Student: What is the target?

Tutor: A bacterial protein containing an NlpE C-terminal OB domain; this sequence may be just one domain of it. The site spans a helix and neighbouring strands and loops.

Student: The target sequence is: MKQGLWLVAAITAVGCLEESSRDLDPSSSIEAAERIPTLSGGIVQGILVMGPEVRTFKPCAENTELWAVPVKSILDAYGALTSEPYQPLFVEADSEYEEASRSGPSARYPGQVRLVNLLRAEPVGEGLGCEDSLLGVAYRASGHDPFWHVRVLSDRITLATPEIPSTIFSEAPPMPIDNGWRFEGESDGPETVRLRLELIRASCVDSVSGSLYTWTASLDVGGVVRIGCAWEGALALDRDTGSTSLRTAS

The starting 65-residue minibinder is: KWIIADNKEELLEIAKEEYKGKDDISGTNFLIGHNEDEDGDDEGYDPEFISAPIKTIKDLEEYLK

A model of the two together, with the target as the first chain:
């Protein structure tokens, strides 16, 4: 009986189709290049390096450097968090992947990435870096004195503190507020604890790590208010319906 | 240290304010950022780094002319 072994060989569809797209001698037609469909981007995490003749982004999970095309807000983050050209910066951002193959500096790379919305930026080695997963998360927030970390999921809110490593709150429907969101929940513990998290879209600097975020956070747990920063995860919330979807389009 | 602006006039204004009362601005890195237009057509345009050594505000003014 020859069962199942050849089903593993069907993985050829994964590798062969993508290899032809890495040709570095691109179309000599500018019009053809301008018609390349914007690939569905997503949140990327990686190292941005900038300087004269260098503008590269190296994604966390890959050994491949891409030519980077950052929008102004990401240039501003680079300037705020580095002191000299060629210094690395951790960047998490919405992205649009494009095929390489243009003349000039980008032609030496297998592709280029447009970095279109900053989510967070960190001095290398100071923050969460590549190890922070945002899959299944609409928002994440954190603060200090003492440390607290909140995740807003599609159906629950989780809180971690030094004293309470994991508390789950049943989540009420998210409430849009002016320039932000309000999340509320209640714990299932022996005593009900109420949580309110308010996020306002605004630049926020973590005073401990120096990391730059795009939301401020106000957390109220059982009447104790704490302040911090927040950033978006891989789930987008619809302000009209409160429904969630993947953040794959810019 | 970086100074980043959308255009030459803004760059000079920021630099003058940042270094008010100072003669020596050596070690400052300057970048004129590329504005992302609504149509997204920026393929032939890179952000402009100022590669020349800039020591004073007057040097910056001359470079930007």
């Amino acid at each position: 009986m020859k069962q199942g072994l050849w089903l593993v060989a069907a993985i050829t569809a994964v590798g062969c189709l993508e290899e032809s797209s890495r040709d570095l001698d691109p179309s000599s037609s500018i019009e053809a290049a301008e018609r390349i469909p914007t690939l569905s981007g997503g949140i990327v995490q990686g190292i941005l390096v900038m300087g004269p003749e260098v503008r590269t982004f190296k994604p966390c999970a890959e050994n491949t450097e891409l030519w980077a095309v950052p929008v102004k807000s990401i240039l501003d983050a680079y300037g705020a968090l580095t002191s000299e050209p060629y210094q690395p910066l951790f960047v998490e951002a919405d992205s649009e992947y494009e095929e390489a193959s243009r003349s000039g500096p980008s032609a030496r790379y297998p592709g280029q990435v447009r970095l279109v919305n900053l989510l967070r930026a960190e001095p290398v080695g100071e923050g969460l870096g590549c190890e922070d997963s945002l899959l299944g998360v609409a928002y994440r927030a954190s603060g200090h004195d003492p440390f607290w970390h909140v995740r807003v999921l599609s159906d629950r809110i989780t809180l971690a503190t030094p004293e309470i490593p994991s508390t789950i709150f049943s989540e009420a429907p998210p409430m849009p507020i002016d320039n932000g969101w309000r999340f509320e929940g209640e714990s299932d513990g022996p005593e009900t604890v109420r949580l309110r998290l308010e996020l306002i879209r605004a630049s926020c600097v973590d005073s401990v790590s120096g990391s730059l975020y795009t939301w401020t956070a106000s957390l109220d747990v059982g009447g104790v208010v704490r302040i911090g920063c927040a950033w978006e995860g891989a789930l987008a919330l619809d302000r009209d319906t409160g429904s969630t979807s993947l953040r794959t389009a810019s | 240290k970086w100074i980043i602006a959308d255009n030459k006039e803004e760059l000079l204004e920021i630099a003058k304010e940042e270094y008010k009362g100072k003669d020596d601005i050596s070690g400052t890195n300057f970048l004129i950022g590329h504005n992302e237009d609504e149509d997204g057509d920026d393929e032939g345009y890179d952000p402009e780094f100022i590669s020349a050594p800039i020591k004073t505000i007057k040097d910056l003014e001359e470079y930007l002319k």

How do they meet?

Tutor: Every structure and binding effect here is predicted, not measured. The binder lies along the target's K72–G79 helix and T82–P85 loop, also reaching M50–P52 and R55. Mutations always refer to the binder, and each step is compared with the best design so far.

Student: What does F49M do? This loop phenylalanine rests on target M50, G51 and P52.

Tutor: The prediction is about level, so it is not kept. Methionine holds those contacts and adds target P85, while binder S51 meets target P52. An aromatic ring seems unnecessary here.

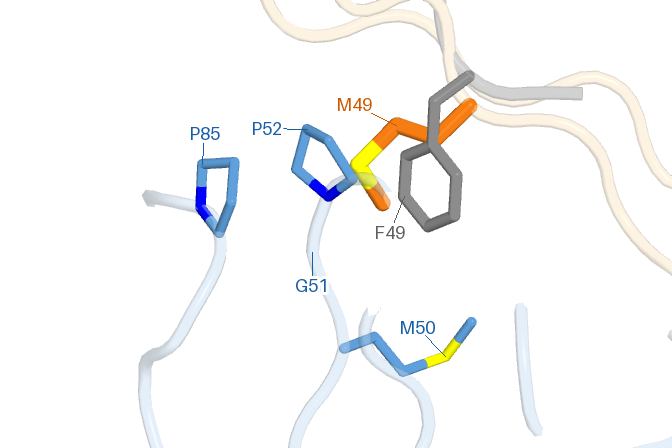
F49M beside target M50, G51, P52 and P85, with the old side chain gray, the new one orange and target residues blue. These views use one predicted model apiece and draw its polar contacts as dashes; the text follows the consensus of the predictions, so the two can differ.

Student: And G33Y, at a loop glycine that grazes target K72 and L75?

Tutor: The modelled interface improves, and Y33 is kept. Its ring lies against both residues, probably covering nonpolar surface that glycine leaves exposed.

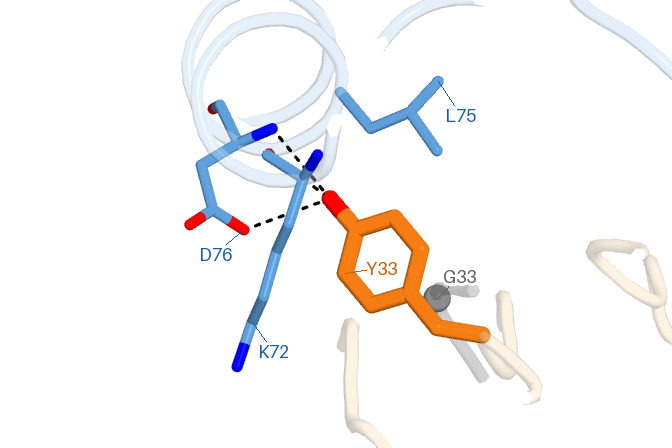
G33Y with target K72, L75 and D76.

Student: What about K1A, Y45A and D46G? K1 makes a backbone hydrogen bond with target S83, Y45 touches target V69 and hydrogen-bonds to P70's backbone, and D46 forms a salt bridge with target R55.

Tutor: Predicted affinity hardly moves, and none is kept. A1 retains the backbone bond, but positions 45 and 46 lose contact, as does binder D42 with target V71. Those contacts seem dispensable in this design.

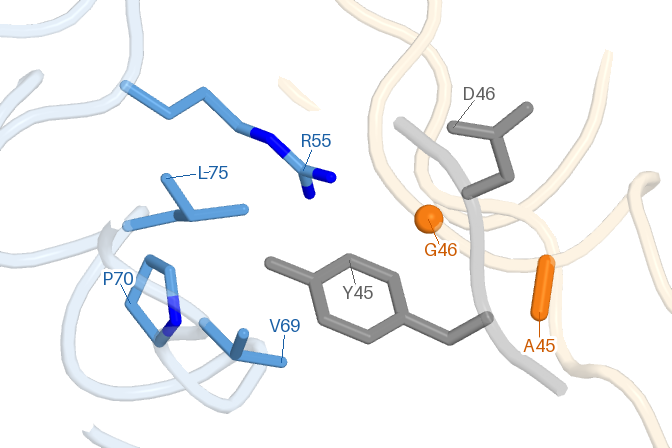
Y45A and D46G with target R55, V69, P70 and L75.

Student: Next come W2N, N29F and F49M. Strand residue W2 lies against target Y78, G79 and S83–P85 and hydrogen-bonds to T82. N29 touches target P85 and bonds to S83's backbone; F49 covers target M50–P52.

Tutor: The modelled interface deteriorates sharply, leaving no reliable arrangement. F49M alone is neutral, so suspicion falls on the other two, especially the loss of tryptophan's broad ring.

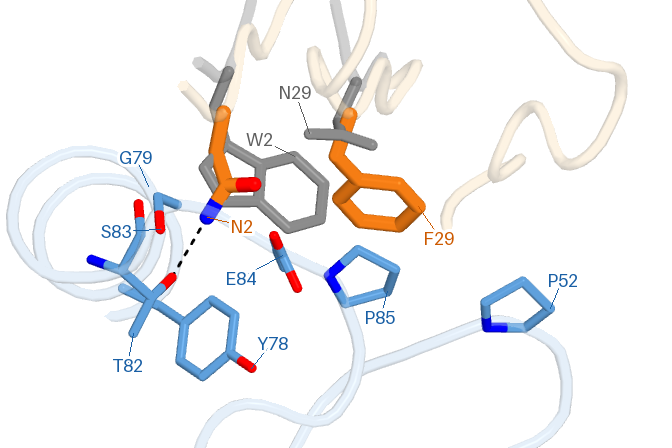
W2N and N29F with target Y78, G79 and T82–P85.

Student: G44F, at a loop position with no lasting target contact?

Tutor: The prediction is essentially unchanged, so glycine stays. The ring finds no stable partner either. Binder Y45 gains a backbone hydrogen bond to target R55, while D42 leaves target V71.

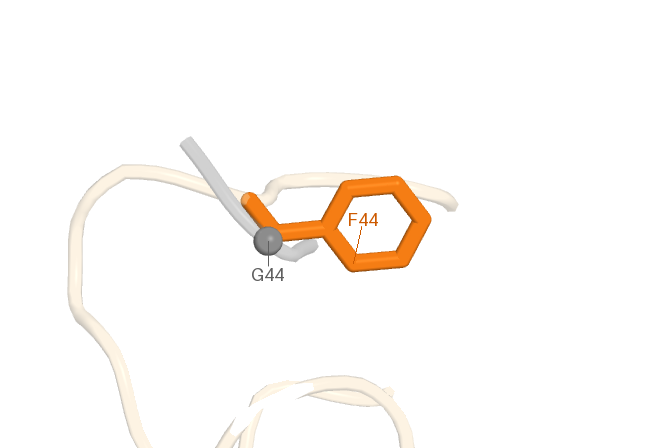
G44F, with no target residue close enough to draw.

Student: Y33E changes the tyrosine lying on target K72 and L75. What follows?

Tutor: Predicted affinity falls steeply, and the binder has no dependable placement. Glycine is tolerated here, so losing the ring cannot be the whole story. A negative charge near target L75 and D76 is plausibly unfavourable.

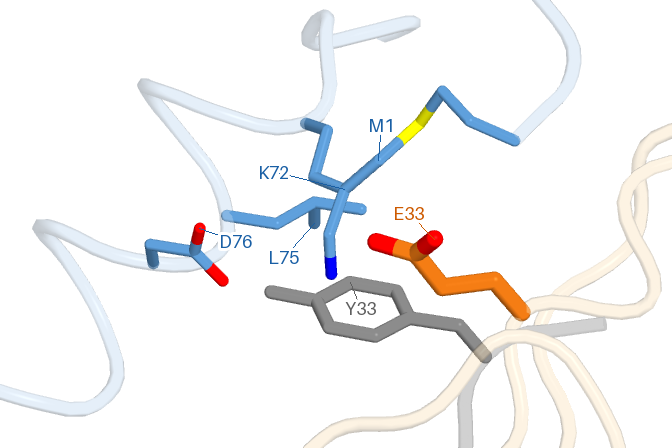
Y33E with target K72, L75 and D76.

Student: How about W2K, N29Y and Y33F? W2 spans the target's helix and loop, N29 meets target S83 and P85, and Y33 covers target K72 and L75.

Tutor: The variant comes out far behind in the prediction, with its position uncertain. Lysine probably cannot replace tryptophan's flat surface, though three simultaneous mutations obscure the cause.

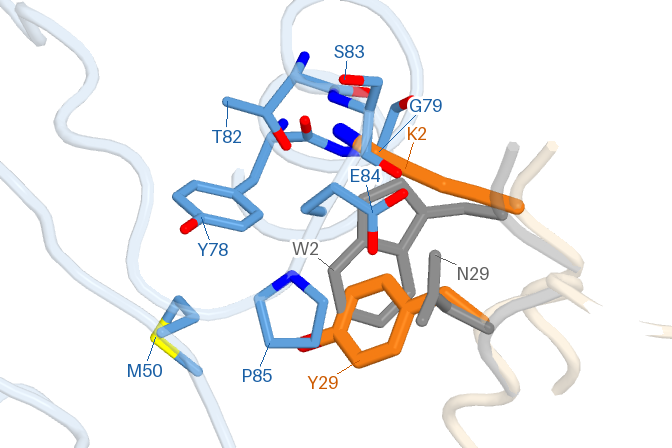
W2K and N29Y, overlaid on the earlier pose, with target Y78, G79 and T82–P85.

Student: And D46G, P47D and F49L? D46 pairs with target R55, P47 touches target R55 and L75, and F49 sits on target M50–P52.

Tutor: The modelled interaction gets much weaker, with no trustworthy pose. D46G is tolerated earlier and leucine stays nonpolar, so P47D is my suspect: it loosens the loop and brings charge beside target L75.

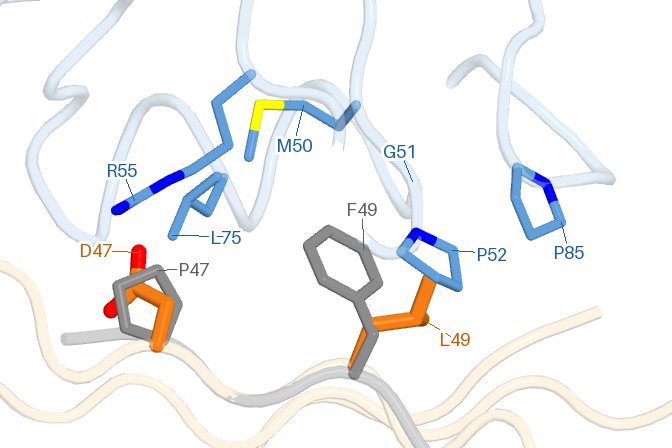
P47D and F49L, overlaid on the earlier pose, with target M50–P52, R55 and L75.

Student: What of L31F, Y33H and D41E? Strand residue L31 touches target L75, Y33 touches target K72 and L75, and loop residue D41 has no steady partner.

Tutor: The combination is predicted to weaken binding greatly, and no clear complex emerges. Two mutations border target L75, so disturbed packing there is plausible but unproven.

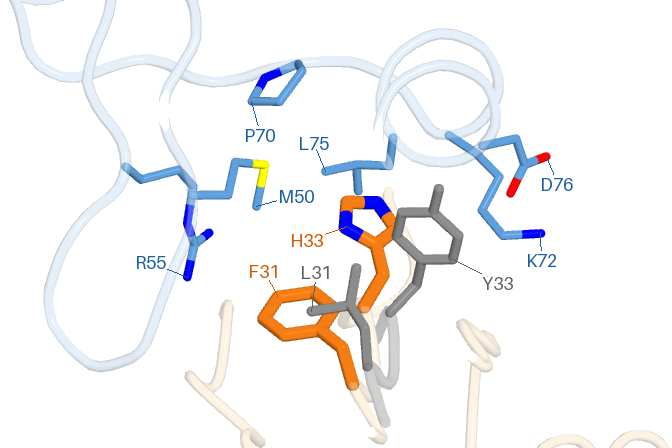
Y33H and L31F with target K72, L75 and D76.

Student: Now I4L, N29Y and G44F. Strand residue I4 skims target L75, D76 and G79, N29 meets target S83 and P85, and G44 has no regular contact.

Tutor: Predicted affinity rises markedly, and all three are kept. L4 still only skims the helix. Y29 lies against target E84 and P85 and hydrogen-bonds to E84. F44 now covers target V69, V71, R114 and V116, a largely nonpolar patch suited to a ring. Binder Y45 gains target V71 and K72, while D42 loses V71. G44F alone is neutral, so the benefit seems to depend on its companions or come from them.

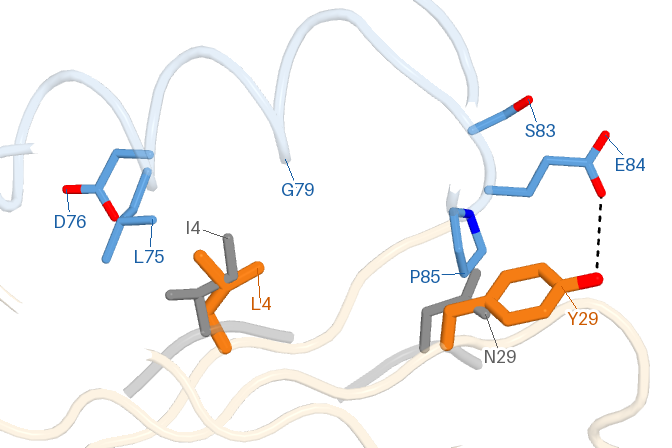
N29Y and I4L with target L75, D76, G79 and S83–P85.

Student: S51N, where the binder's loop serine touches target P52?

Tutor: Predicted binding stays much the same, so serine remains. Asparagine, also small and polar, makes the same contact.

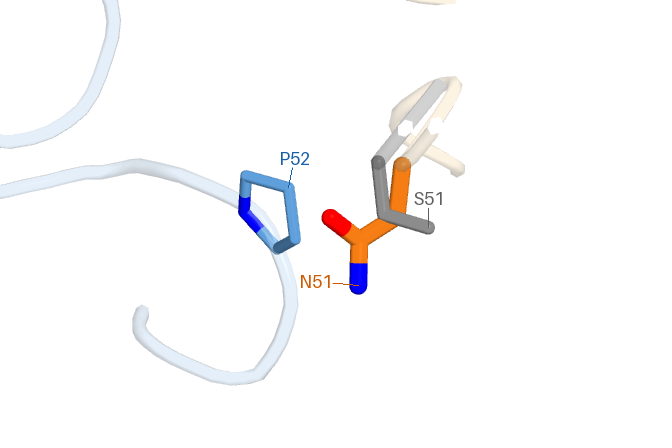
S51N with target P52.

Student: What about K1L, L31F and E36D? K1 has its backbone bond to target S83, L31 now only brushes target L75, and E36 has no stable partner.

Tutor: The modelled interface deteriorates badly. The binder shifts, L1 loses the backbone bond, and F31 still only brushes L75. W2 gains a bond to target T82's backbone, but F44 loses target V69 and R114, and Y45 loses target V71. Bulkier side chains may displace the binder, though no mutation is isolated.

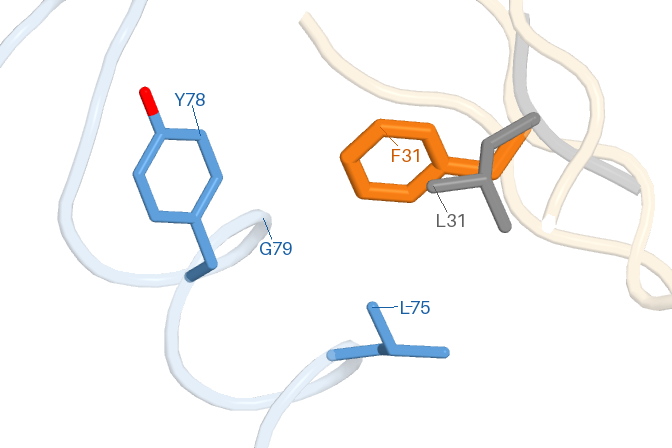
L31F, with the old binder overlaid on the new pose, near target L75, Y78 and G79.

Student: And H34K, F49M and S51N? Loop residue H34 has no lasting contact, F49 covers target M50–P52, and S51 touches target P52.

Tutor: This comes out ahead in the prediction, and all three carry forward. M49 and N51 preserve the old contacts and K34 makes no steady one, but binder E36 gains a salt bridge to target R114. The other two are neutral singly in earlier designs, so H34K may help indirectly, but it is never tried alone.

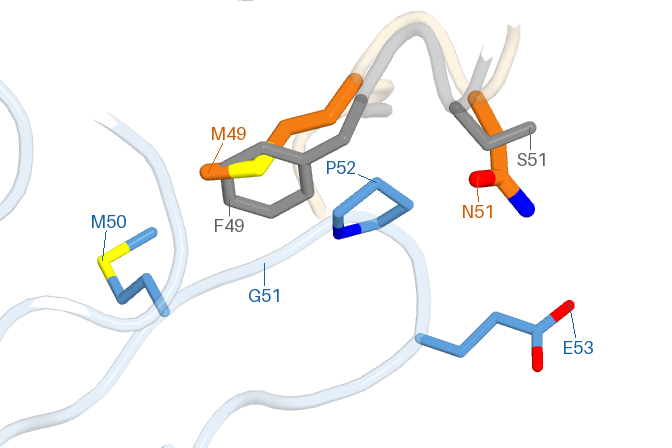
F49M and S51N with target M50, G51, P52 and E53.

Student: L4N, where leucine lightly touches target L75, D76 and G79?

Tutor: The modelled interaction gets weaker. N4 hydrogen-bonds to target D76, but binder W2, E36 and F44 lose contact with target S83, R114 and V71, respectively. One new bond apparently cannot repay those losses.

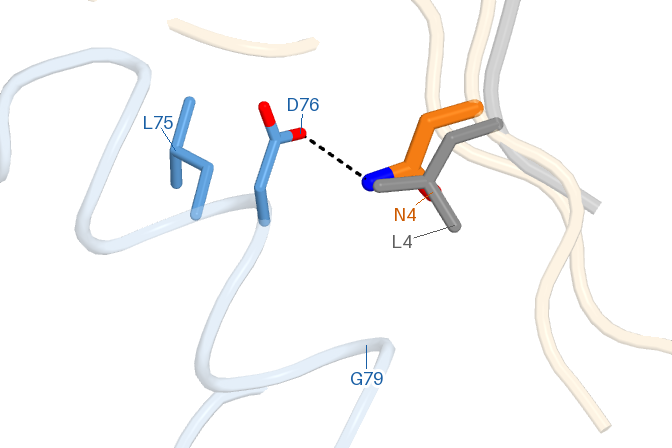
L4N with target L75, D76 and G79.

Student: What happens with W2H, at the tryptophan bridging target Y78, G79 and T82–P85?

Tutor: Predicted affinity falls drastically, with no credible docking. This isolates position 2: a smaller, more polar ring probably cannot span both helix and loop, consistent with the variants carrying asparagine or lysine.

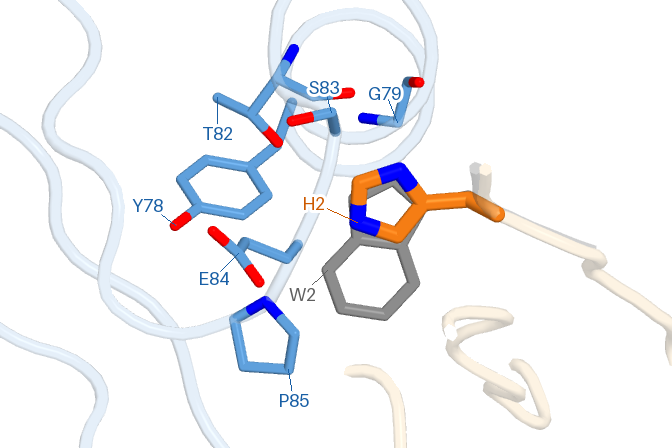
W2H, overlaid on the earlier pose, with target Y78, G79 and T82–P85.

Student: And L4F, Y45D and P47W? L4 grazes the target helix, Y45 touches target V71, K72 and L75 and shares a backbone bond with P70, and P47 meets target R55 and L75.

Tutor: The trio is predicted to weaken binding. F4 settles on target L75 and G79, and W47 adds target M50 and a backbone bond to R55. However, the binder shifts, D45 loses contact, E36's salt bridge breaks, and F44 leaves target R114 and V116. The losses seem to outweigh the added packing.

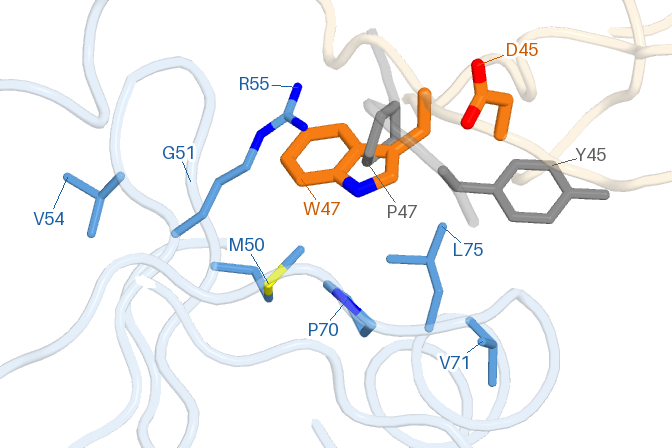
P47W and Y45D with target M50, R55, P70, V71 and L75.

Student: Which design is best overall?

Tutor: The one carrying I4L, N29Y, G33Y, H34K, G44F, F49M and S51N. It comes out far ahead of the start in the prediction, with a confidently modelled interface: KWILADNKEELLEIAKEEYKGKDDISGTYFLIYKNEDEDGDDEFYDPEMINAPIKTIKDLEEYLK

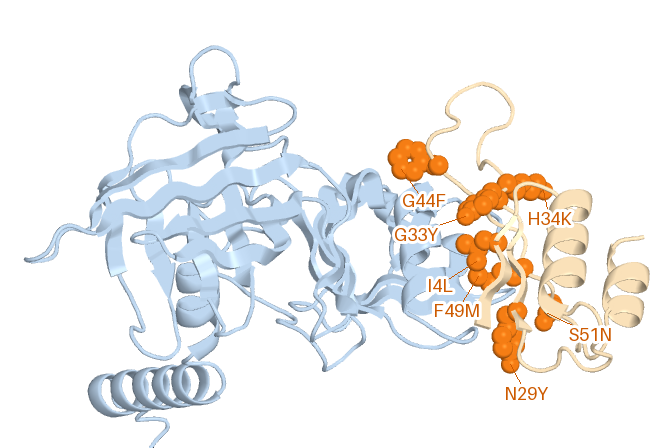
The final complex, with the target pale blue, the binder pale orange and mutated side chains as orange spheres.

Student: So what does this target want?

Tutor: The predictions favor aromatic rings on several patches: W2 across the target's helix and loop, and Y33 on target K72 and L75, hydrogen-bonding to D76. With less certain individual credit, they favor Y29 on target E84 and P85, F44 on the target's valines and R114, and Y45 beside target V71. Binder D6, E36 and D46 add salt bridges to target K72, R114 and R55. Position 49 accepts phenylalanine or methionine, and 51 serine or asparagine.

They argue against replacing W2, putting glutamate at 33, or making position 4 polar. Phenylalanine at 31 and replacements for P47 also warrant caution, though these appear only in combinations.